# Side-chain swaps in a minibinder against a HAD family hydrolase

The target is a HAD family hydrolase from a Micrarchaeota archaeon.

Target sequence: MVTMLFIFDFDSTLVNLDIPWGEVRKEIIAYGESEGFDIDPENHLVTISNHISDTPERKAEVDRIFRKYEKKAVEEGKFTVYAPTVPILSTLRNMGHKVAIASNNTEHTIKEILEAGEIPADAIRGRTSVERPKPFGDMINSLMEEFSSPKGETFMIGDNFWDEGAGAAAGIKTFIIKPGTLDISLFEGIL

Starting minibinder: LEVDEEYLEQLLDMFQNTLKKGYEISEIAEEIFAVFIYKTGDKEEIKEASEAFEKYLEKKGLKEESKELKKHFKKALKNWDKYYKKYGEALNQ

Computed backbone of the complex, before any changes:
């Protein structure tokens, strides 16, 4: 039996996390402008955040802003675990496979929610874990290195282009699902 | 890069879901372009894939979205060296 590595996006894939993204966006834009960036106000938060995170110091501030709002949401109980999450991740682990998370949320927030929801995972990577968050492949490459998992036995699961991009950048197959629709049948061709 | 109907439907699903999350079509266009660069790195194949997706959107009744997406894909292809430099590093890993 070949041990595989299954890498999951977090928000919209395993959990629903209710972050006030409009407030995060306003603060990220304000920070970027204070640092001298010209910011296109029509760009999405992920695009803007990656653009202004061009030094370790600026990335650290961007990460702090994300964590501030994530922390508040967790403290207020603004998250839910999708019903299939724990059973499916447990099934994969019981088969001898590794289960990891690659998310543009902060690592601390991911850990808090994993603990609260008793969600089984073998490793995590958040935006704070890497120099370049998704759509770059840094999180996935780091996880493949940790588990010595070859590209042919490593899979990304997510719901959007940033997940597809990260998987493609790392040279692995990505399964795209609709939010909250994770199902074990997705993997029948490879299990 | 193979752009069959199965993949076109997957692209459409991601496109519509990403629009619902509040992303602008310009952002989605750049990300699709990045995905295509990661998958092939060949400018002509990307042009063909982009045109195939534009036609698929029109077939599905999303003509205004296709028109706007086409505008951004044309701009990205005109600035190919910039985008290939930004995203193409992954092809050598």
């Amino acid at each position: 039996m070949v041990t595989m590595l299954f890498i999951f996006d977090f928000d919209s894939t395993l959990v629903n996390l209710d972050i006030p993204w409009g407030e995060v966006r306003k603060e990220i834009i304000a920070y970027g402008e204070s640092e001298g960036f010209d910011i296109d106000p029509e760009n999405h938060l992920v695009t803007i955040s990656n653009h202004i995170s061009d030094t370790p110091e600026r990335k650290a501030e961007v990460d702090r802003i994300f964590r501030k709002y994530e922390k508040k949401a967790v403290e207020e109980g603004k998250f839910t675990v999708y019903a299939p999450t724990v059973p499916i991740l447990s099934t994969l682990r019981n088969m001898g496979h590794k289960v990891a998370i690659a998310s543009n949320n902060t690592e601390h927030t991911i850990k808090e929610i994993l603990e609260a929801g008793e969600i089984p995972a073998d490793a995590i990577r958040g935006r704070t874990s890497v120099e370049r968050p998704k759509p770059f492949g840094d999180m996935i490459n780091s996880l493949m290195e940790e588990f010595s998992s070859p590209k042919g036995e490593t899979f990304m699961i997510g719901d959007n282009f940033w997940d597809e991009g990260a998987g493609a950048a790392a040279g692995i197959k990505t399964f795209i699902i609709k939010p909250g629709t994770l199902d074990i049948s997705l993997f029948e061709g490879i299990l | 890069l193979e752009v069959d109907e199965e993949y076109l439907e997957q692209l459409l699903d991601m496109f519509q879901n990403t629009l619902k999350k509040g992303y602008e079509i310009s952002e989605i266009a750049e990300e699709i372009f990045a995905v295509f660069i990661y998958k092939t790195g060949d400018k002509e194949e990307i042009k063909e894939a982009s045109e195939a997706f534009e036609k698929y959107l029109e077939k599905k009744g999303l003509k205004e979205e296709s028109k706007e997406l086409k505008k951004h894909f044309k701009k990205a292809l005109k600035n190919w060296d910039k985008y290939y430099k930004k995203y193409g590093e992954a092809l050598n890993q």

However plausible they seem, all structures and binding effects here are computed, not measured.

## 1. K21N/Y23F/Y38R

Binder K21 forms a salt bridge with target D159, Y23 rests on target H44 and W162, and Y38 covers target G165, A168 and A169. What happens when all three change?

The variant ranks far lower and is dropped. It has no reliable placement on the target, so contacts cannot say which swap is responsible.

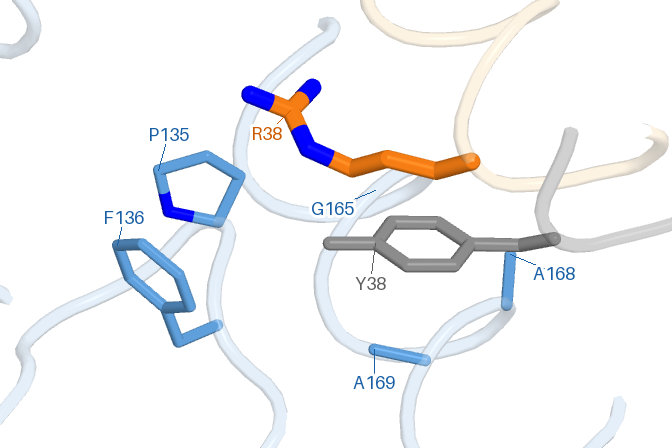
Y38R beside target G165, A168 and A169, with the old side chain gray, the new one orange and target residues blue. Throughout, dashed lines are the polar contacts of just the one model drawn; the text counts only contacts that most of the models share.

## 2. D13N/M14R/E31M

Binder D13 pairs with target K178, M14 touches target N160, F161, E164 and I176, and E31 lies against target P135, F161 and W162. Does moving the charges help?

Predicted binding is stronger, and this becomes the parent sequence. N13 only grazes target K178, but R14 keeps methionine's contacts and forms a salt bridge with target E164. M31 replaces a carboxylate among rings and also reaches target H44. Both look like better chemical matches, though neither is tested alone.

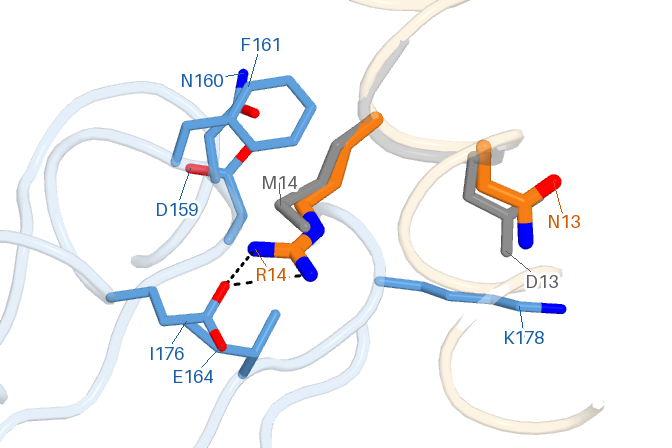
M14R and D13N near target F161, E164 and K178, with the old binder laid onto the new pose.

## 3. F15L/E27K/I32V

Binder F15 brushes target F161, and I32 sits against it. E27 pairs with target R25 and hydrogen-bonds to the backbone of target L45. Can the binder take two smaller side chains and a charge reversal?

The combination is predicted to be strongly deleterious and is discarded. Its pose is uncertain, but lysine facing target R25 could turn attraction into repulsion.

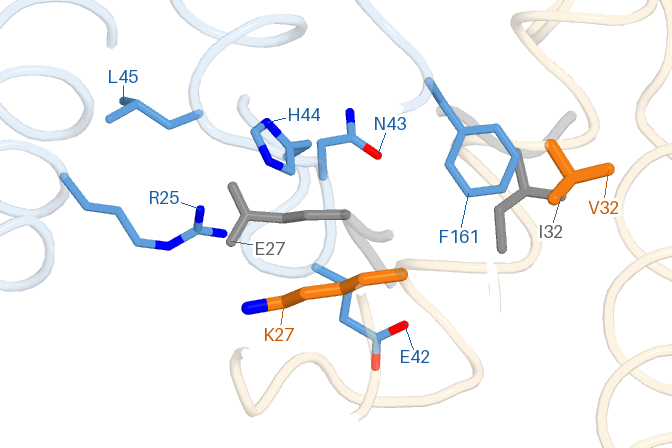
E27K and I32V with target R25, H44 and F161.

## 4. E30A/K39E/Y87Q

Binder E30 hydrogen-bonds to target T47 and the backbone of target H44, K39 pairs with target E164, and Y87 leans on target F136. Are these contacts dispensable?

This is a much poorer predicted binder, with no dependable pose, and the parent sequence stays. Lost hydrogen bonds, facing acids and a missing ring could each contribute.

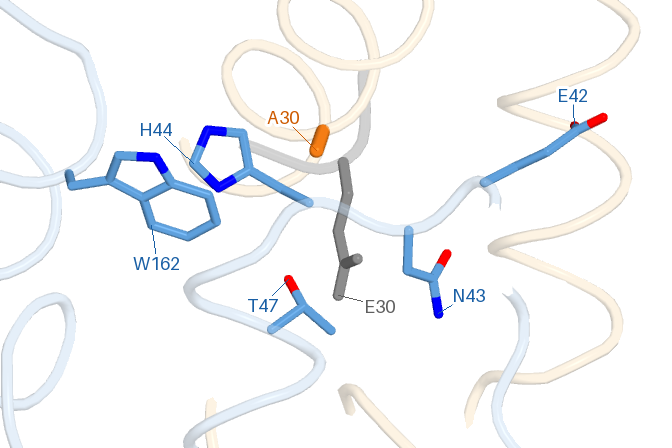
E30A beside target N43, H44 and T47.

## 5. R14F

Binder R14 lies along target N160, F161 and I176 while pairing with target E164. Would an aromatic ring serve here?

Predicted binding is far weaker, so arginine stays. No trustworthy pose emerges. Since the flexible, uncharged methionine did allow one, the ring's rigid shape may matter alongside the lost salt bridge.

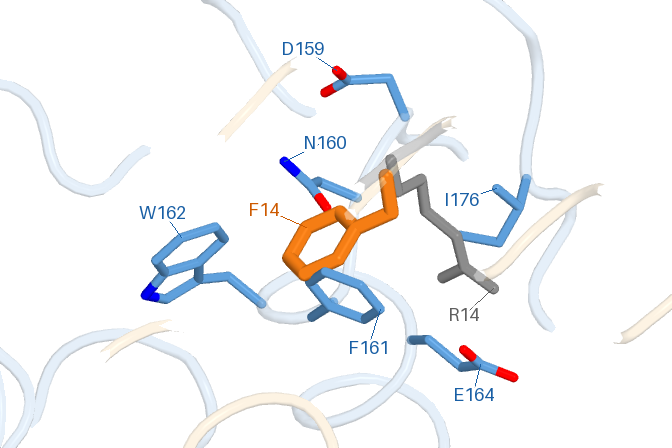
R14F near target F161, E164 and I176, with the variant laid onto the earlier design's pose.

## 6. K86I

Binder K86 only skims target T47 and F136. What does a branched hydrocarbon do in its place?

The variant ranks higher and becomes the parent sequence. I86 settles against target F136, probably suiting that ring better than a charged lysine does. Elsewhere, binder N17 meets target P179 and binder Y83 hydrogen-bonds to target N43.

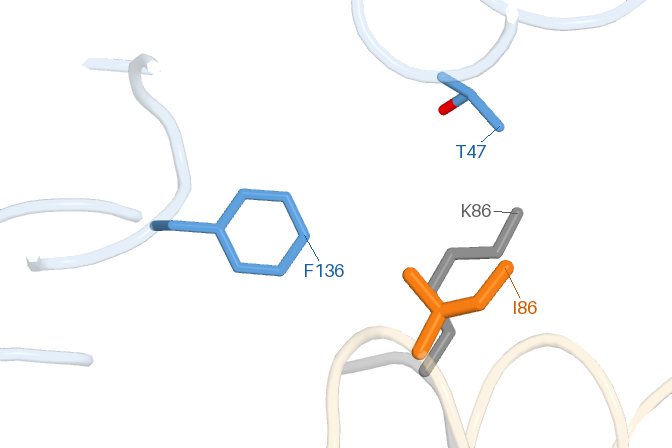
K86I with target T47 and F136.

## 7. E27D/Y38W/A90M

Binder E27 engages target R25, H44 and L45. Y38 hydrogen-bonds to the backbone of target P135 and covers target G165, A168 and A169, and A90 also touches target A169. How do a shorter acid and two bulkier residues fare?

They rank far lower and are not kept. D27 retains the salt bridge but loses the hydrogen bond to target L45. W38 moves toward target W162 and M90 toward target P135 and F136, both leaving target A169. Shorter reach or crowding may be to blame.

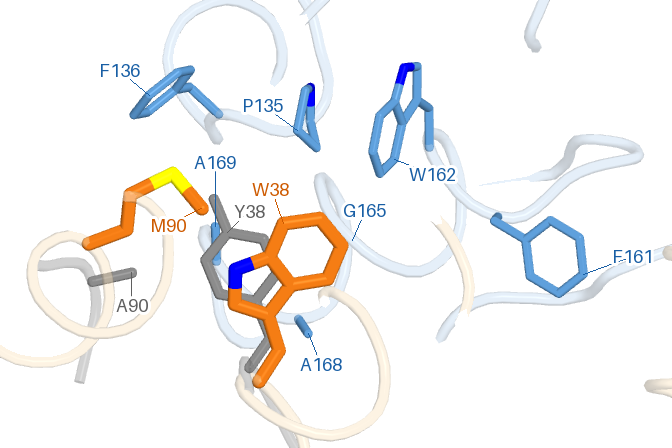
Y38W and A90M among target P135, F136, W162 and A169.

## 8. K21R/E30M

Binder K21 now pairs with target D11 and hydrogen-bonds to target S12, N16 and L17. E30 hydrogen-bonds to target N43, H44 and T47. Can arginine and methionine stand in?

The pair is predicted to be highly deleterious and is set aside. R21 keeps only the links to target D11 and S12, while M30 hardly meets the target. Methionine probably cannot replace a carboxylate's hydrogen bonds.

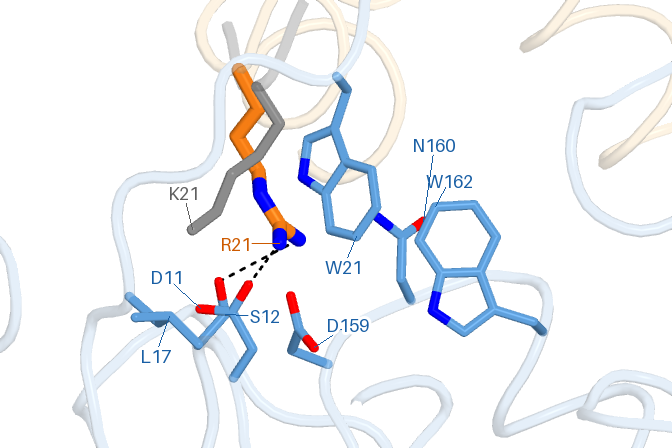
K21R near target D11, S12 and L17.

## 9. I32E/Y38V/Y87F

Binder I32 touches target F161, and Y38 spans target P135, G165, A168 and A169. Y87 hydrogen-bonds to target T47 and contacts target F136. What follows from adding an acid and removing two hydroxyls?

Predicted binding is weaker, and the parent sequence stands. The pose shifts, both tyrosine hydrogen bonds disappear, and F87 leaves target F136. E32 puts a charge against target F161, a plausible cost that cannot be separated from the others.

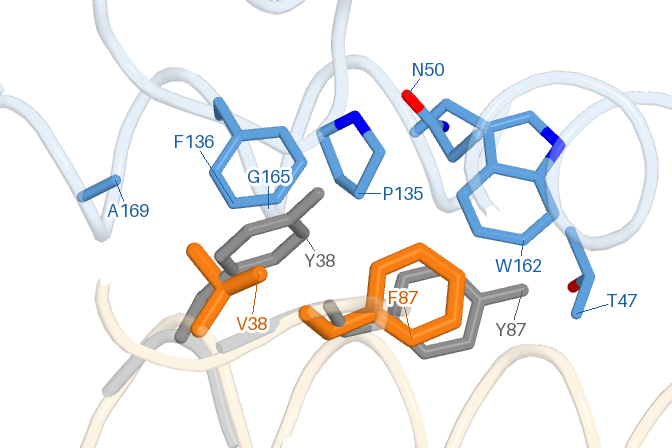
Y38V and Y87F near target T47, P135 and G165, with the old binder laid onto the new pose.

## 10. R14K/E27I/E30Y

Binder R14 pairs with target E164, E27 pairs with target R25, and E30 bonds to target N43, H44 and T47. Is it enough to keep only the positive charge?

The variant ranks far lower, lacks a credible pose and is dropped. Losing both acids could account for that, so lysine at 14 cannot be judged separately.

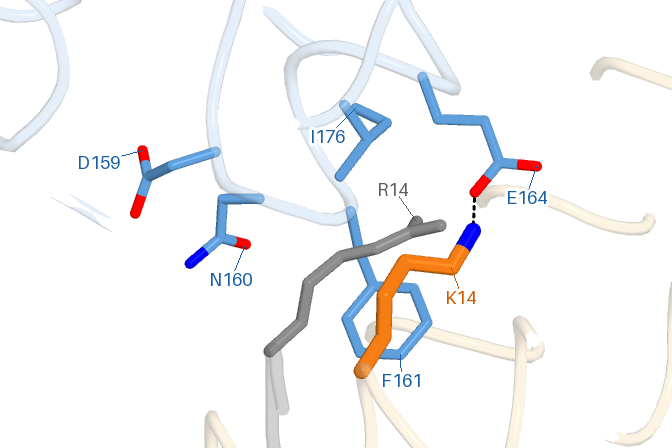
R14K with target N160, F161 and E164.

## 11. Y7R/M31E

Binder Y7 lightly touches target E164, and M31 nestles among target H44, F161 and W162. Does this face accept two more charges?

A much poorer predicted binder results and is not carried forward. Both new residues keep the same neighbors, and R7 forms no salt bridge. Together with variant 2, this suggests that partly burying a carboxylate at 31 is costly.

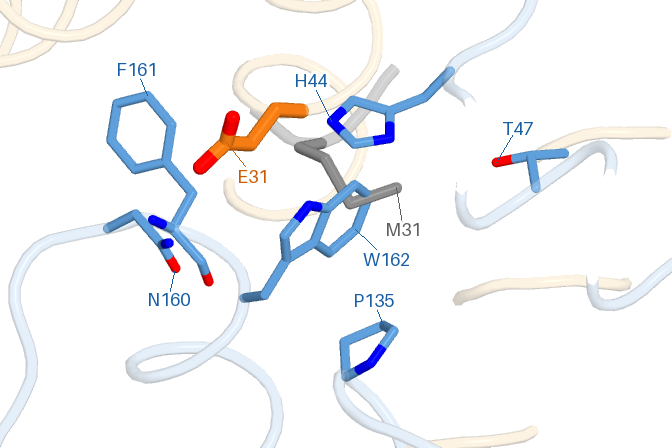
M31E among target H44, F161 and W162.

## 12. Y38L/A76K

Binder Y38 still covers the patch at target G165 and bonds to the backbone of target P135, while A76 has no lasting target contact. What do leucine and lysine bring?

They are predicted to be beneficial and enter the parent sequence. L38 touches target P135 and G165, and K76 stays clear of the target. Binder K82 gains a salt bridge with target D40, and binder K21 switches from target D11 to D159. Leucine may allow better seating, but the contacts do not settle this.

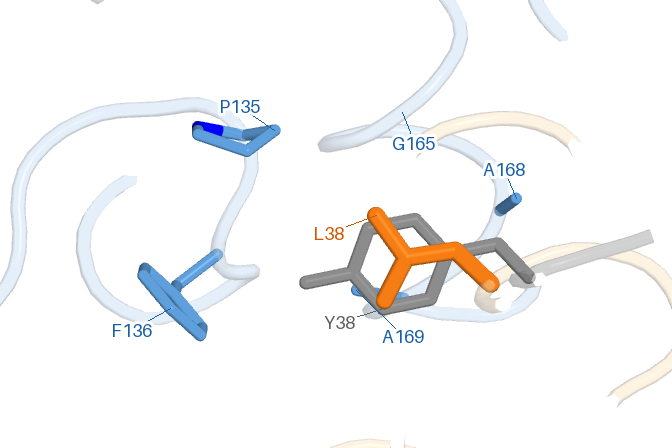
Y38L beside target P135, G165 and A169.

## 13. K21Q/S26K/Q93H

Binder K21 links to target S12 and D159, S26 touches target E42, and Q93 has no persistent partner. Can the positive charge move from 21 to 26?

Predicted binding is much weaker, so the swaps are discarded. Q21 gives up both polar links and rests on target P179, while K26 touches target E42 without forming a salt bridge. Those losses, plus that of the bridge from binder E27 to target R25, may explain the drop.

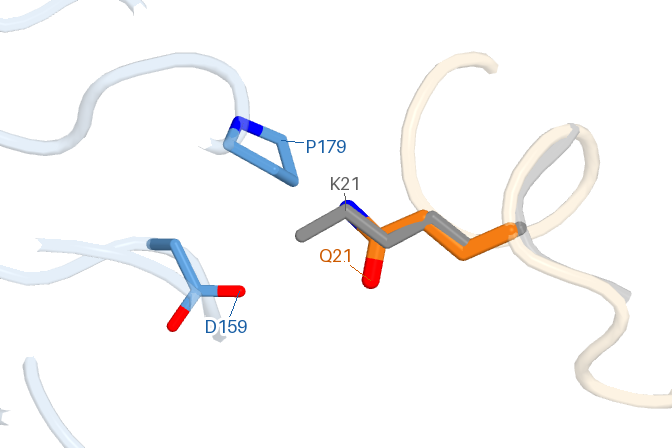
K21Q near target D159 and P179, with the old binder laid onto the new pose.

## 14. E27D/Y83F/Q93D

Binder E27 pairs with target R25, Y83 hydrogen-bonds to target N43, and Q93 remains free. Do such modest changes matter?

The variant ranks far lower and is left behind. D93 gains a salt bridge with target R132, but D27 loses its own and F83 loses steady contact. A bridge at the chain's end apparently cannot make up for those losses.

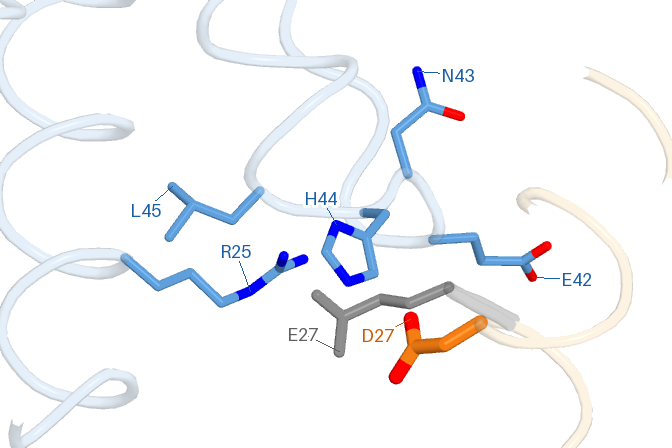
E27D with target R25 and H44.

## 15. Q10S/I32P/T40S

Binder Q10 and T40 have no stable target contacts, and I32 touches target F161. What comes of two serines and a proline inside a helix?

This is a better predicted binder and becomes the parent sequence. P32 still meets target F161, S10 grazes target I176, and S40 has no steady partner. Binder R14 gains contact with target D159 as binder K21 loses its bridge there. The contacts offer no clear explanation.

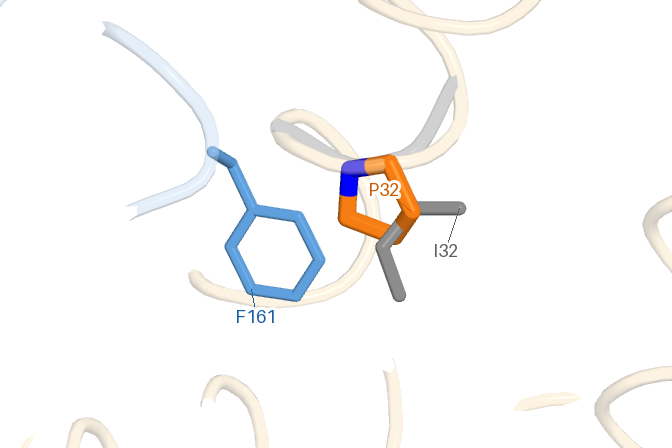
I32P against target F161.

## 16. P32I

Binder P32 sits against target F161. What does restoring isoleucine alone do?

The swap is predicted to be about neutral, so proline stays. I32 touches the same ring, and the earlier contacts of binder K21, E27 and I28 return. The previous gain therefore probably owes more to one or both serines than to proline.

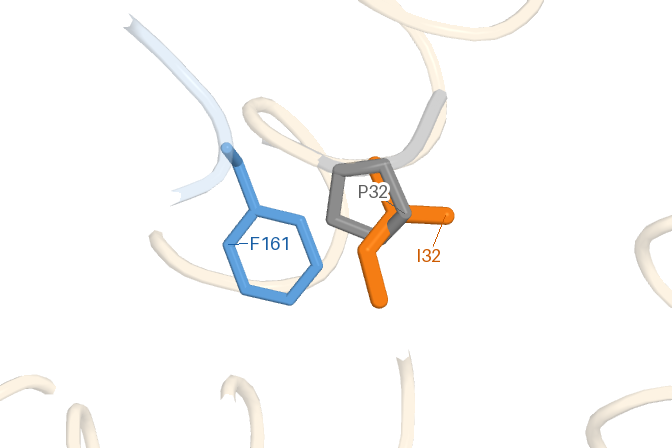
P32I against target F161.

## 17. K21R/P32F/Y87V

Binder K21 hydrogen-bonds to target S12, and P32 touches target F161. Y87 bonds to target T47 and lies against target P135 and F136. Can the binder trade one aromatic ring for another elsewhere?

Predicted binding is far weaker, and the parent sequence is unchanged. R21 adds a salt bridge with target D11 and F32 still meets target F161, but V87 loses all steady contact. The missing tyrosine is a likely cost, though both variants carrying R21 fare badly.

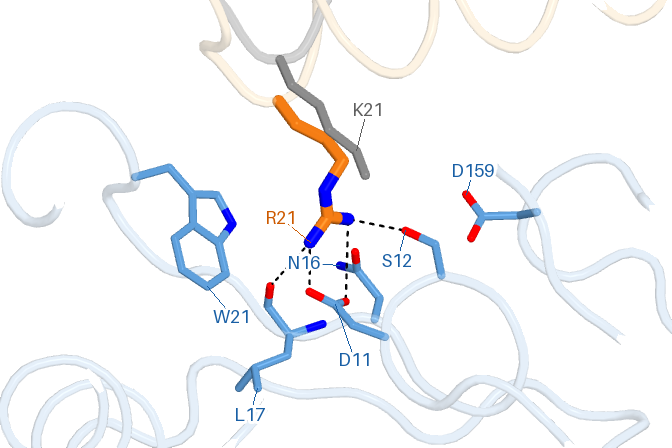
K21R near target D11, S12 and D159.

## 18. N17Y/E30H/H72N

Binder N17 touches target P179, E30 bonds to target N43, H44 and T47, and H72 brushes target E42. Can histidine do glutamate's job?

The variant ranks far lower and is dropped. Y17 and N72 keep their predecessors' contacts. H30 still bonds to target N43 and T47 but loses target H44, and the hydrogen bonds from binder K21 and Y83 vanish. Histidine may reproduce too little of the network.

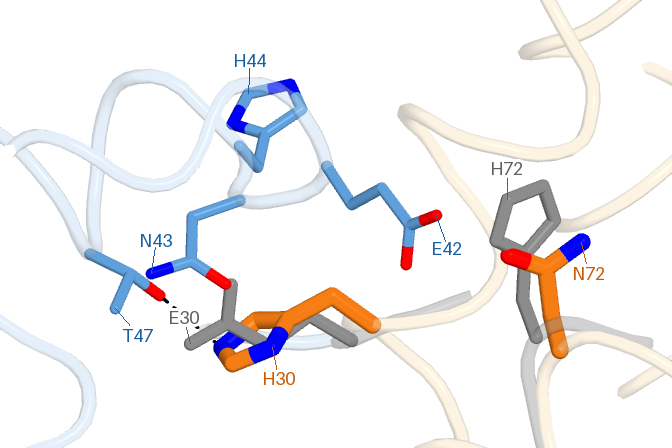
E30H and H72N near target E42, N43, H44 and T47.

## What the predictions favor

The best design is variant 15, carrying Q10S/D13N/M14R/E31M/I32P/Y38L/T40S/A76K/K86I. It ranks far higher than the start, and its predicted interface is confident.

Final minibinder: LEVDEEYLESLLNRFQNTLKKGYEISEIAEMPFAVFILKSGDKEEIKEASEAFEKYLEKKGLKEESKELKKHFKKKLKNWDKYYKIYGEALNQ

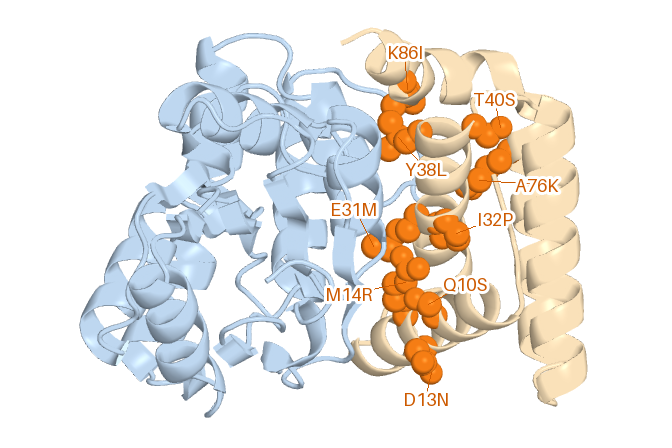
The final complex, with the target pale blue, the binder pale orange and side chains that differ from the start as orange spheres.

The predictions favor nonpolar side chains over target P135, F161, W162 and G165: methionine at binder position 31, proline or isoleucine at 32, and leucine at 38. Isoleucine at 86, near target F136, helps on its own, although that contact is not steady in the final model.

Around this patch, they favor well-matched polar groups. Binder R14 and K39 pair with target E164, E27 pairs with target R25, and K21 bonds to target S12. Binder E30 bonds to target N43, H44 and T47, while the tyrosines at 83 and 87 reach target N43 and T47, respectively.

The clearest thing to avoid is phenylalanine at 14. Acids at 31 or 32, and replacements of binder K21, E27, E30 or Y87, also accompany weaker predicted binding, even when the swap looks conservative. Those swaps come in groups, however, so their individual costs remain uncertain.